User: The target is the ribosomal protein L7/L12 C-terminal domain-containing protein from Clostridium intestinale.

Target sequence: MEYFTYPLFAFMFMAALFTISNLSSELKRSNKLLEKIANHIGAINPPVSALEDEEFNLYISKQEKIKAIKRYRELTGEGLREAKDYVDSLFK

Starting nanobody, numbered sequentially along the chain: QVQLQESGGGLVQAGGSLRLSCAASGRTFGILLDGWFRQAPGKEREFVAAIFVKSGRTYDADSVKGRFAISRDNAKNTVYLQMNSLKPEDTAVYYCAALARQPESGYPYLEMYWGQGTQVTVSS

The predicted pose of the binder on its target:
Amino acid sequence: MEYFTYPLFAFMFMAALFTISNLSSELKRSNKLLEKIANHIGAINPPVSALEDEEFNLYISKQEKIKAIKRYRELTGEGLREAKDYVDSLFK
Amino acid sequence: QVQLQESGGGLVQAGGSLRLSCAASGRTFGILLDGWFRQAPGKEREFVAAIFVKSGRTYDADSVKGRFAISRDNAKNTVYLQMNSLKPEDTAVYYCAALARQPESGYPYLEMYWGQGTQVTVSS
Repeated sequence: MEYFTYPLFAFMFMAALFTISNLSSELKRSNKLLEKIANHIGAINPPVSALEDEEFNLYISKQEKIKAIKRYRELTGEGLREAKDYVDSLFK
Repeated sequence: QVQLQESGGGLVQAGGSLRLSCAASGRTFGILLDGWFRQAPGKEREFVAAIFVKSGRTYDADSVKGRFAISRDNAKNTVYLQMNSLKPEDTAVYYCAALARQPESGYPYLEMYWGQGTQVTVSS
């Protein structure tokens, strides 16, 4: 009688683990998308200390895009894409 | 919102001097840097000089080094470009520019403001 209950619990436990794994994978994908959106928004709204940096401001004013991107990354620690997106928004 | 008004352009003989002025109005408290650019016919706009409002440090393009001097009157929110030893190749439309931090909404960001330009013509 109890021999059938143990295999059923084992199956239900394995099914729960697969479900948890699938949900974890979907959350990870959702979190990556949210992080990309947050980084884009963050690249538009940089920290005040980066905005007051004279070297960064000089490169922006001289329209030296590559140097501005590099300096922005040094100041903020942001990735290349986020830094490029922000600096590009300043070059109109 | 910063408005820039250039003045002081004109015709001058080679070797002469000219002083450009740029008065800033509007939300000027956010200005971090003032600059001068120039654009000759058929050429790209090029950097001439810049001055930082906070530190007073100046930067000059190599092509004008030792001949042009940028300065700022903080009380008047006015930036100047003293142009000496002028050459025919200095002939261009000179633009005043200001880089300002905008605090209007959310986190602050930078914006570049431009004047309408003033013609400088250097005859040989």

Expert: All structures and binding effects here come from computation, not measurement.

User: In the first trial, do R57Y and P108F weaken the interaction with the target?

Expert: Yes, they are predicted to weaken it. The binder's R57, in CDR2, forms a salt bridge with target E54, and its P108, in CDR3, rests against target L51. Tyrosine removes the charge, while phenylalanine replaces a compact, rigid residue with a bulky one. The variant has no reliable pose, and either change could be responsible.

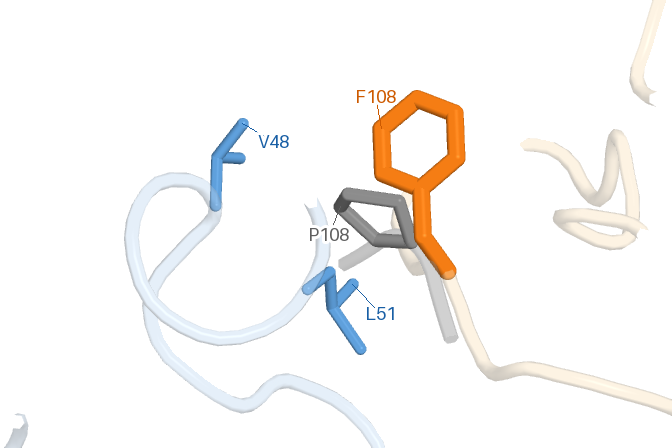
P108F near target V48 and L51, with the old side chain gray, the new one orange and target residues blue. Dashes in these pictures mark polar contacts in a single prediction; the description keeps to bonds found in a majority of the models.

User: Does a variant with F52V, R57V, Y59L and Y109F retain less affinity than the starting design?

Expert: Yes, it is predicted to retain less. In CDR2, F52 and Y59 both cover target L58, and F52 also meets target E54. Smaller aliphatic side chains may leave that leucine exposed. R57V gives up the salt bridge, while Y109F alters a residue that only grazes target Y86. No dependable pose emerges.

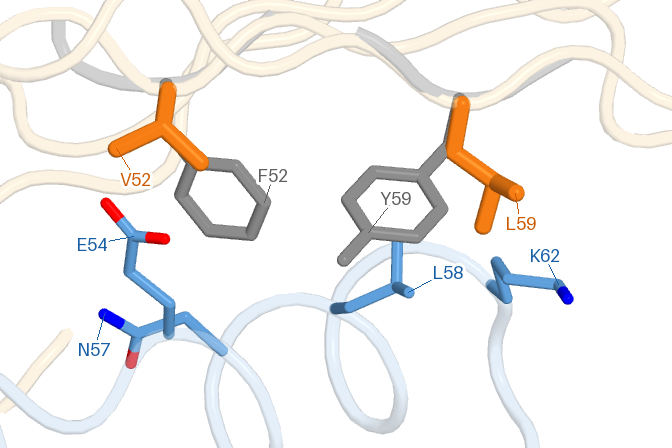
F52V and Y59L beside target E54, N57, L58 and K62.

User: Is the A50Y and S55E variant an improvement?

Expert: No, it's a predicted step backward, with an uncertain pose. The binder's S55 hydrogen-bonds to target E54, so a glutamate there might repel its partner. Binder A50 just brushes target L58, and tyrosine may need more room than is available. The starting sequence remains the working design.

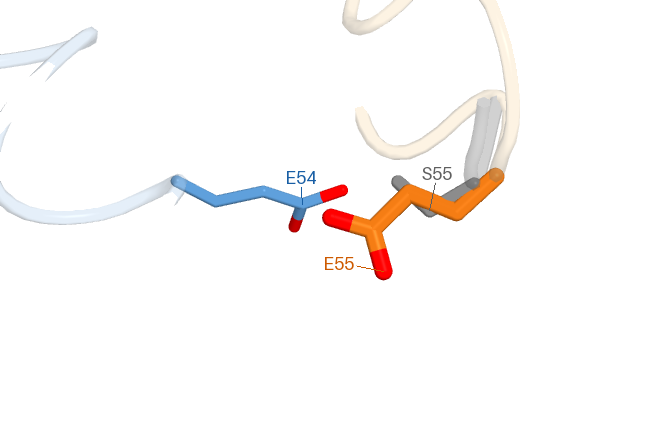
S55E next to target E54.

User: Should I expect L33V and S55H to leave binding intact, or change it?

Expert: Expect a change for the better, and both join the working design. H55 keeps the hydrogen bond to target E54 and adds packing against it, as a polar ring can. In CDR1, the shorter V33 retains target S61 but lets go of target N57. The binder's framework residues F37 and W114 now reach target Q63, while its R57 loses the salt bridge. That bridge therefore seems dispensable, though neither substitution can take sole credit.

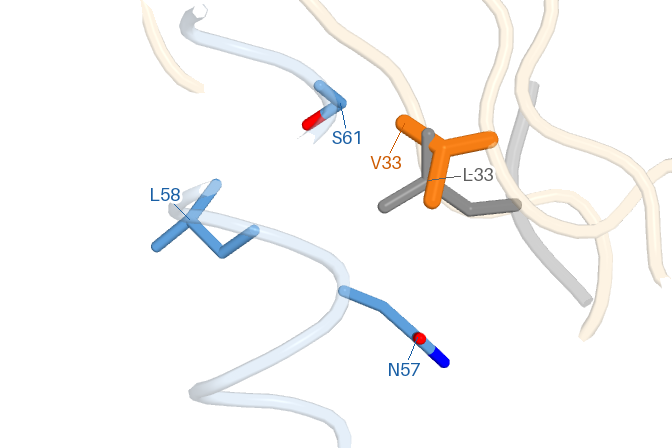
L33V with target N57, L58 and S61.

User: Would you expect L32Y, Y59H, L99F and Y107F to loosen the binder's hold?

Expert: Yes, the predicted hold loosens greatly, and the pose becomes unclear. L99 in CDR3 nestles against target N57 and I60, where a phenyl ring may not fit. Y59H offers target L58 a smaller, more polar partner. The other two substitutions enlarge L32, which skims target L51 and N57, and remove the hydroxyl from Y107, which lies against target N45.

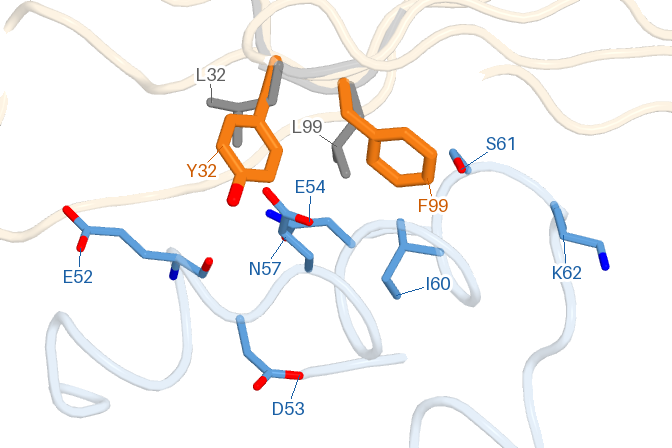
L99F and L32Y near target residues including N57, I60 and S61.

User: Give a verdict on G30S, R101Y, P103T and L110I: tighter, looser, or the same?

Expert: Tighter, by prediction, so all four are carried forward. In CDR3, R101 trades its salt bridge with target E52 for tyrosine packing on target L51. I110 keeps leucine's contacts with the hydrophobic patch of target L51, F56 and L90. Binder positions 30 and 103 make no lasting contact before or after, and Y107 leaves target N45. Better nonpolar coverage of target L51 is a plausible explanation, though no substitution is isolated.

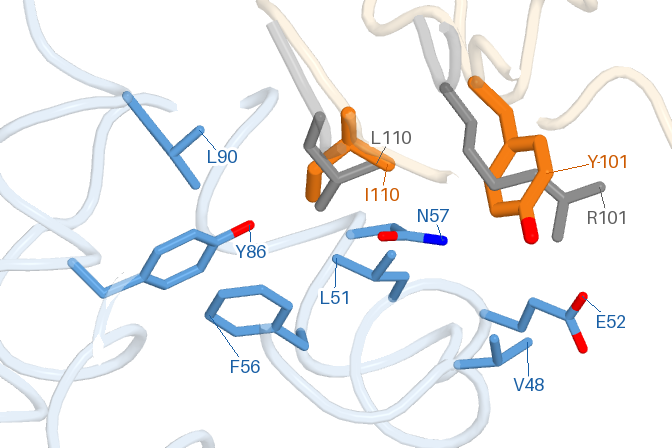
L110I and R101Y among target residues including L51, E52, F56 and L90.

User: Do R57K and Q102L weaken the interaction?

Expert: No, the modelled interaction tightens, and both enter the working design. R57K keeps a positive charge in CDR2, and Q102L makes CDR3 more hydrophobic. Neither position touches the target consistently before or after, so the contacts don't explain the gain.

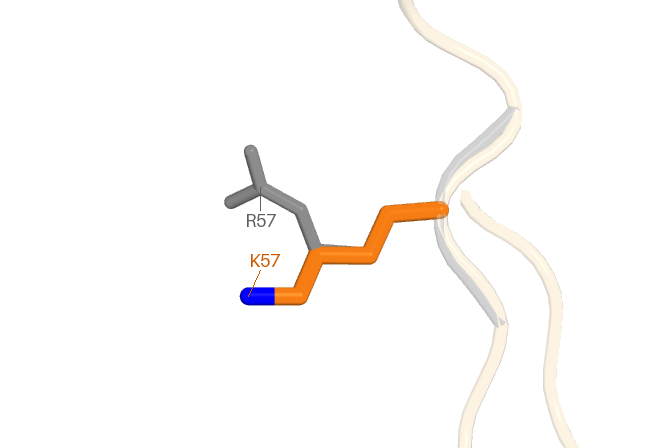
R57K, with no target residue close enough to be drawn.

User: Does the L32K and Y107S variant retain less affinity than the working design?

Expert: No, its predicted affinity is about the same, so the working design stays. Binder position 32 goes from brushing target L51 and N57 to brushing target E52 and N57, without forming a salt bridge. S107 only grazes target N45, where tyrosine had no steady contact. Both positions seem peripheral enough to accept these polar side chains.

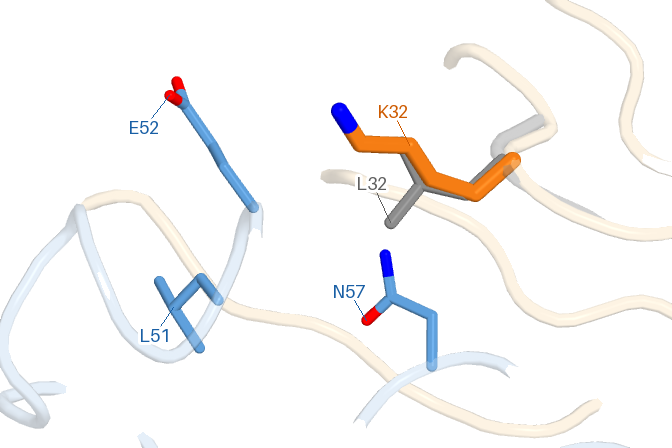
L32K near target L51, E52 and N57.

User: Are L99H and E104D an improvement over the working design?

Expert: No, they're a large predicted step backward, leaving no trustworthy pose. The binder's E104 has no regular target contact, and aspartate keeps its charge. That makes L99H the likelier cause, since it puts a polar ring where leucine meets target N57 and the hydrophobic I60.

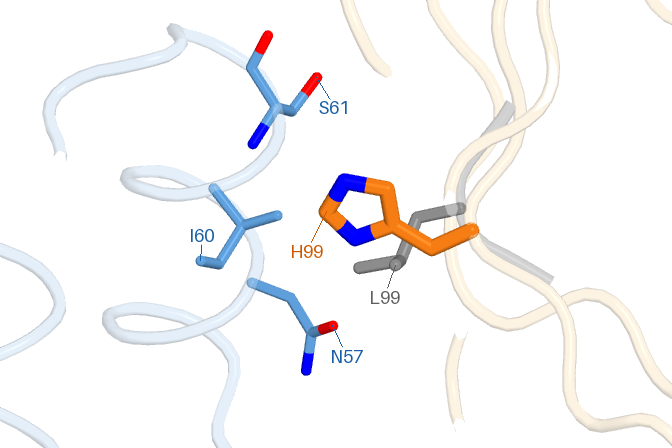
L99H facing target N57, I60 and S61.

User: Should I expect P108A and Y109I to leave binding intact, or change it?

Expert: Expect a change much for the worse, with no settled pose. The binder's P108 sits against target L51, while Y109 only skims it. Alanine offers less surface and frees the backbone, and isoleucine adds branching next door. Together they may disturb how CDR3 meets that leucine.

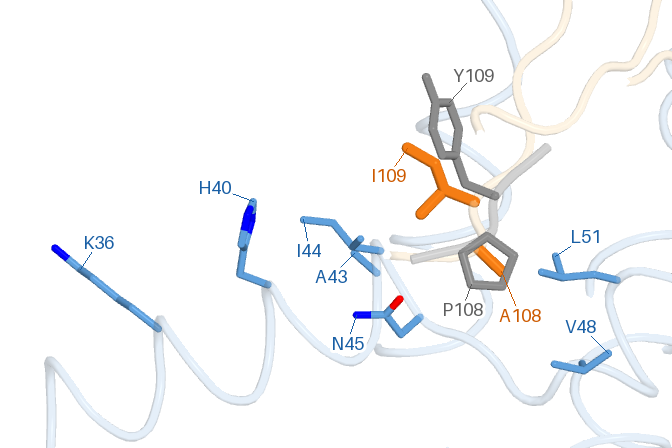
P108A and Y109I near target residues including N45, V48 and L51.

User: Would you expect L99I and Y101N to loosen the hold?

Expert: Yes, it loosens sharply in the prediction, and the binder cannot be placed with confidence. Isoleucine keeps position 99 hydrophobic but branches closer to the backbone, which may spoil the fit against target N57 and I60. Asparagine removes the Y101 ring, which in the working design lightly touches target V48, L51 and E52. Either change could matter.

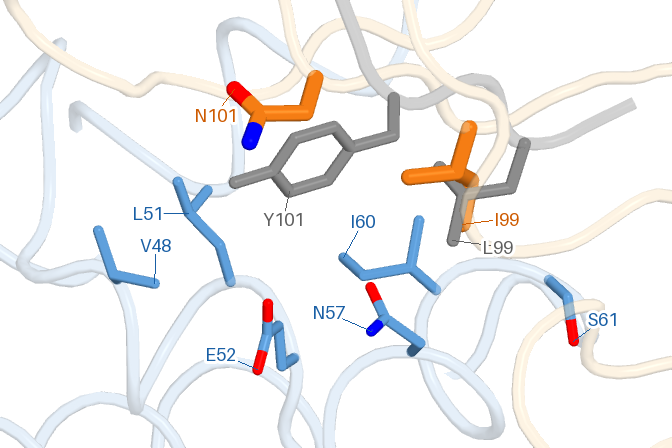
L99I and Y101N with target V48, L51, E52, N57, I60 and S61.

User: What is the verdict on L32M and Y101D: tighter, looser, or the same?

Expert: Much looser, as computed. The binder's M32 now packs against target N57 and its P108 picks up target V48, but D101 makes no steady contact and I110 loses target F56. Aspartate may be unwelcome near the acidic target E52. Since position 32 tolerates lysine, losing Y101 is the stronger suspect, despite its light contacts.

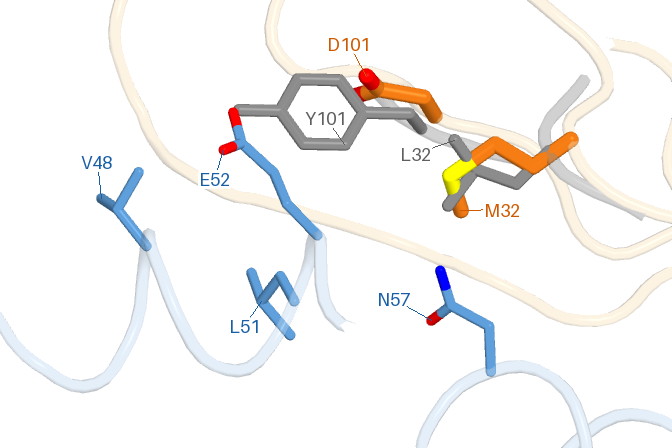
L32M and Y101D beside target V48, L51, E52 and N57.

User: Do L32I, V33Y, Y59M and Y101I weaken the interaction?

Expert: Yes, the predicted weakening is severe, and no clear pose results. The binder's small V33 sits against target S61, where tyrosine may crowd the helix. Y59M takes an aromatic ring away from target L58, and Y101I takes another from beside target L51. L32I alters only a marginal contact, but the effects cannot be separated.

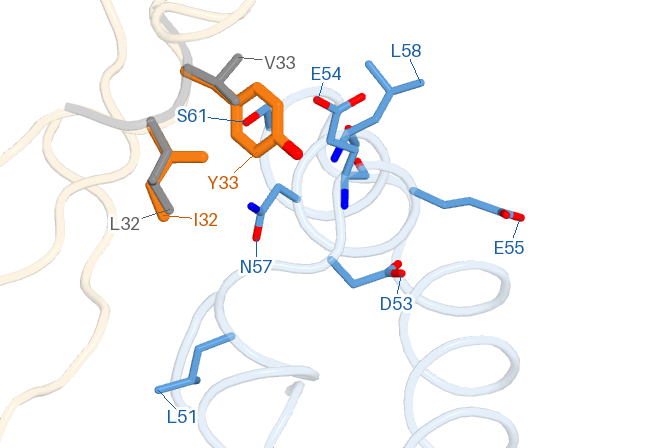
V33Y and L32I near target residues including N57, L58 and S61.

User: Does the F52A and Y59F variant retain less affinity than the working design?

Expert: Yes, far less is predicted, and its pose is unresolved. The binder's F52 spans target E54, N57 and L58, a stretch of helix that alanine is too small to cover. Y59F keeps the ring that meets target L58 and drops only the hydroxyl. F52A looks the costlier change, although that hydroxyl could matter too.

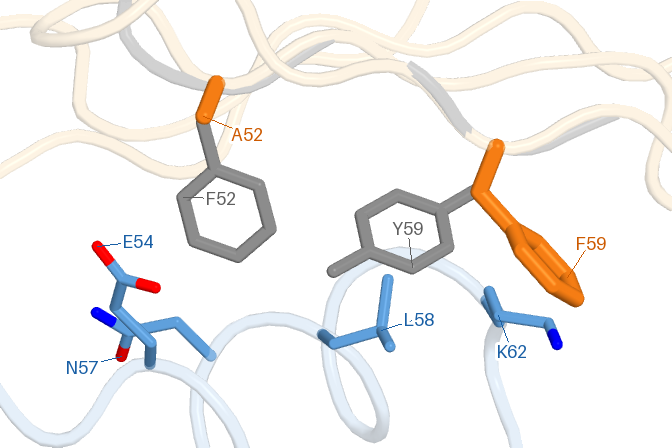
F52A and Y59F with target E54, N57, L58 and K62.

User: Is the P108H and Y109T variant an improvement?

Expert: No, it's a step backward in predicted binding. Binder H108 keeps target L51, adds packing on target N45 and V48, and hydrogen-bonds to target N45 through its own backbone and to the backbone of target P46. T109 hydrogen-bonds to target Y86, and Y107 regains target N45. These added contacts don't explain the decline. Proline's rigidity or the Y109 ring may be worth more than they are.

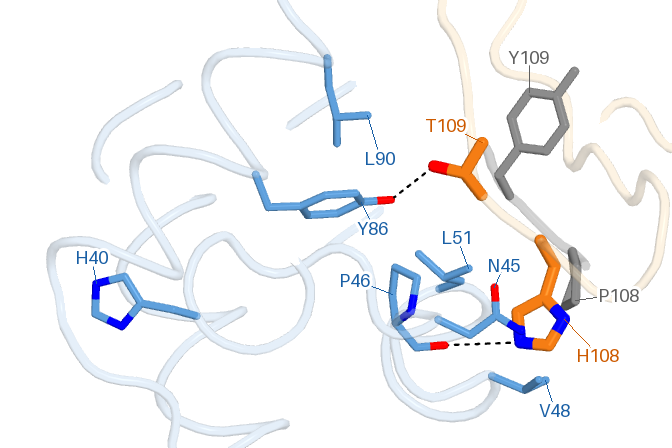
P108H and Y109T among target residues including N45, P46, V48, L51 and Y86.

User: Should I expect V33I, H55S, L102Q and I110L to leave binding intact, or change it?

Expert: Expect a large change for the worse, without a credible pose. Three substitutions restore starting residues, undoing part of each earlier gain. Serine lacks the ring that H55 lays against target E54, leucine reshapes the contact with target L51, F56 and L90, and position 102 has no steady contact to lose. V33I adds bulk against target S61. The individual costs are unknown.

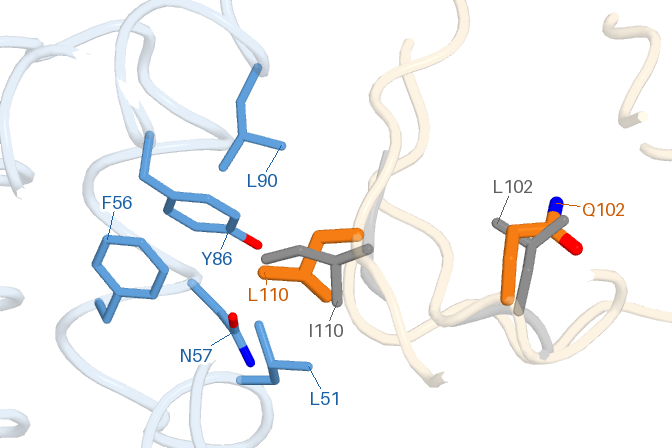
I110L and L102Q with target L51, F56, N57, Y86 and L90.

User: Would you expect L32F, F52H, Y101T and M112I to loosen the hold?

Expert: Yes, the modelled hold loosens drastically, and the pose is in doubt. F52H puts a more polar ring against target L58, and Y101T removes the tyrosine beside target L51. M112I swaps a flexible side chain on target S61 for a branched one, while L32F adds bulk at the edge. Several small mismatches may be adding up.

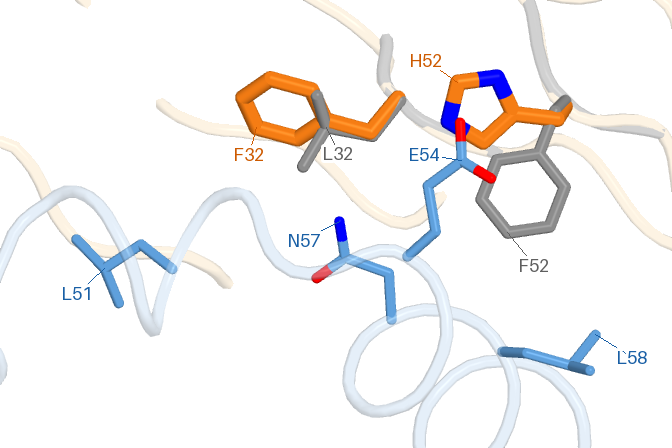
F52H and L32F near target L51, E54, N57 and L58.

User: Which design is best overall?

Expert: It is the working design carrying G30S, L33V, S55H, R57K, R101Y, Q102L, P103T and L110I. It is predicted to bind far better than the start, with moderate confidence in its interface.

Final sequence: QVQLQESGGGLVQAGGSLRLSCAASGRTFSILVDGWFRQAPGKEREFVAAIFVKHGKTYDADSVKGRFAISRDNAKNTVYLQMNSLKPEDTAVYYCAALAYLTESGYPYIEMYWGQGTQVTVSS

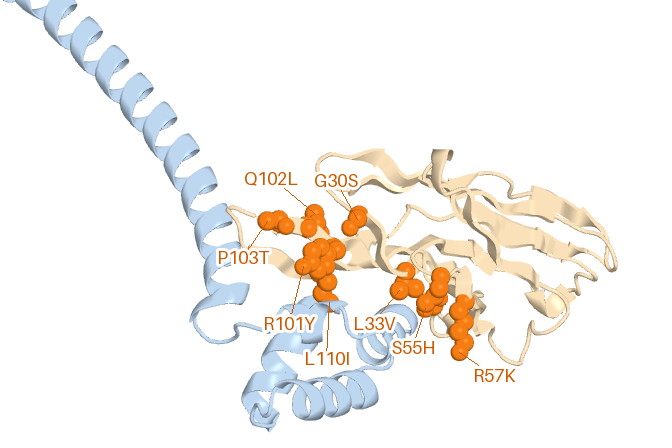
The final complex, with the target pale blue, the binder pale orange and side chains that differ from the start as orange spheres.

User: What does this target want from a binder?

Expert: The predictions favor close, mostly nonpolar packing along its helices. In CDR3, that means leucine at 99 against target N57 and I60, proline at 108 and tyrosine at 101 by target L51, and isoleucine at 110 on target L51, F56 and L90. In CDR2, they favor aromatic F52 and Y59 over target L58, with H55 both hydrogen-bonding to and packing on target E54. The binder's compact V33 and flexible M112 meet target S61, while its framework aromatics F37, F47 and W114 cover target S61 through Q63.

The predictions argue against replacing binder F52, Y59, L99, Y101 or P108, and against acidic side chains near target E52 or E54, although those substitutions always come in combination with others. Binder positions 32 and 107 look more forgiving. Neither starting salt bridge is needed in the best design, and extra hydrogen bonds do not guarantee better predicted binding.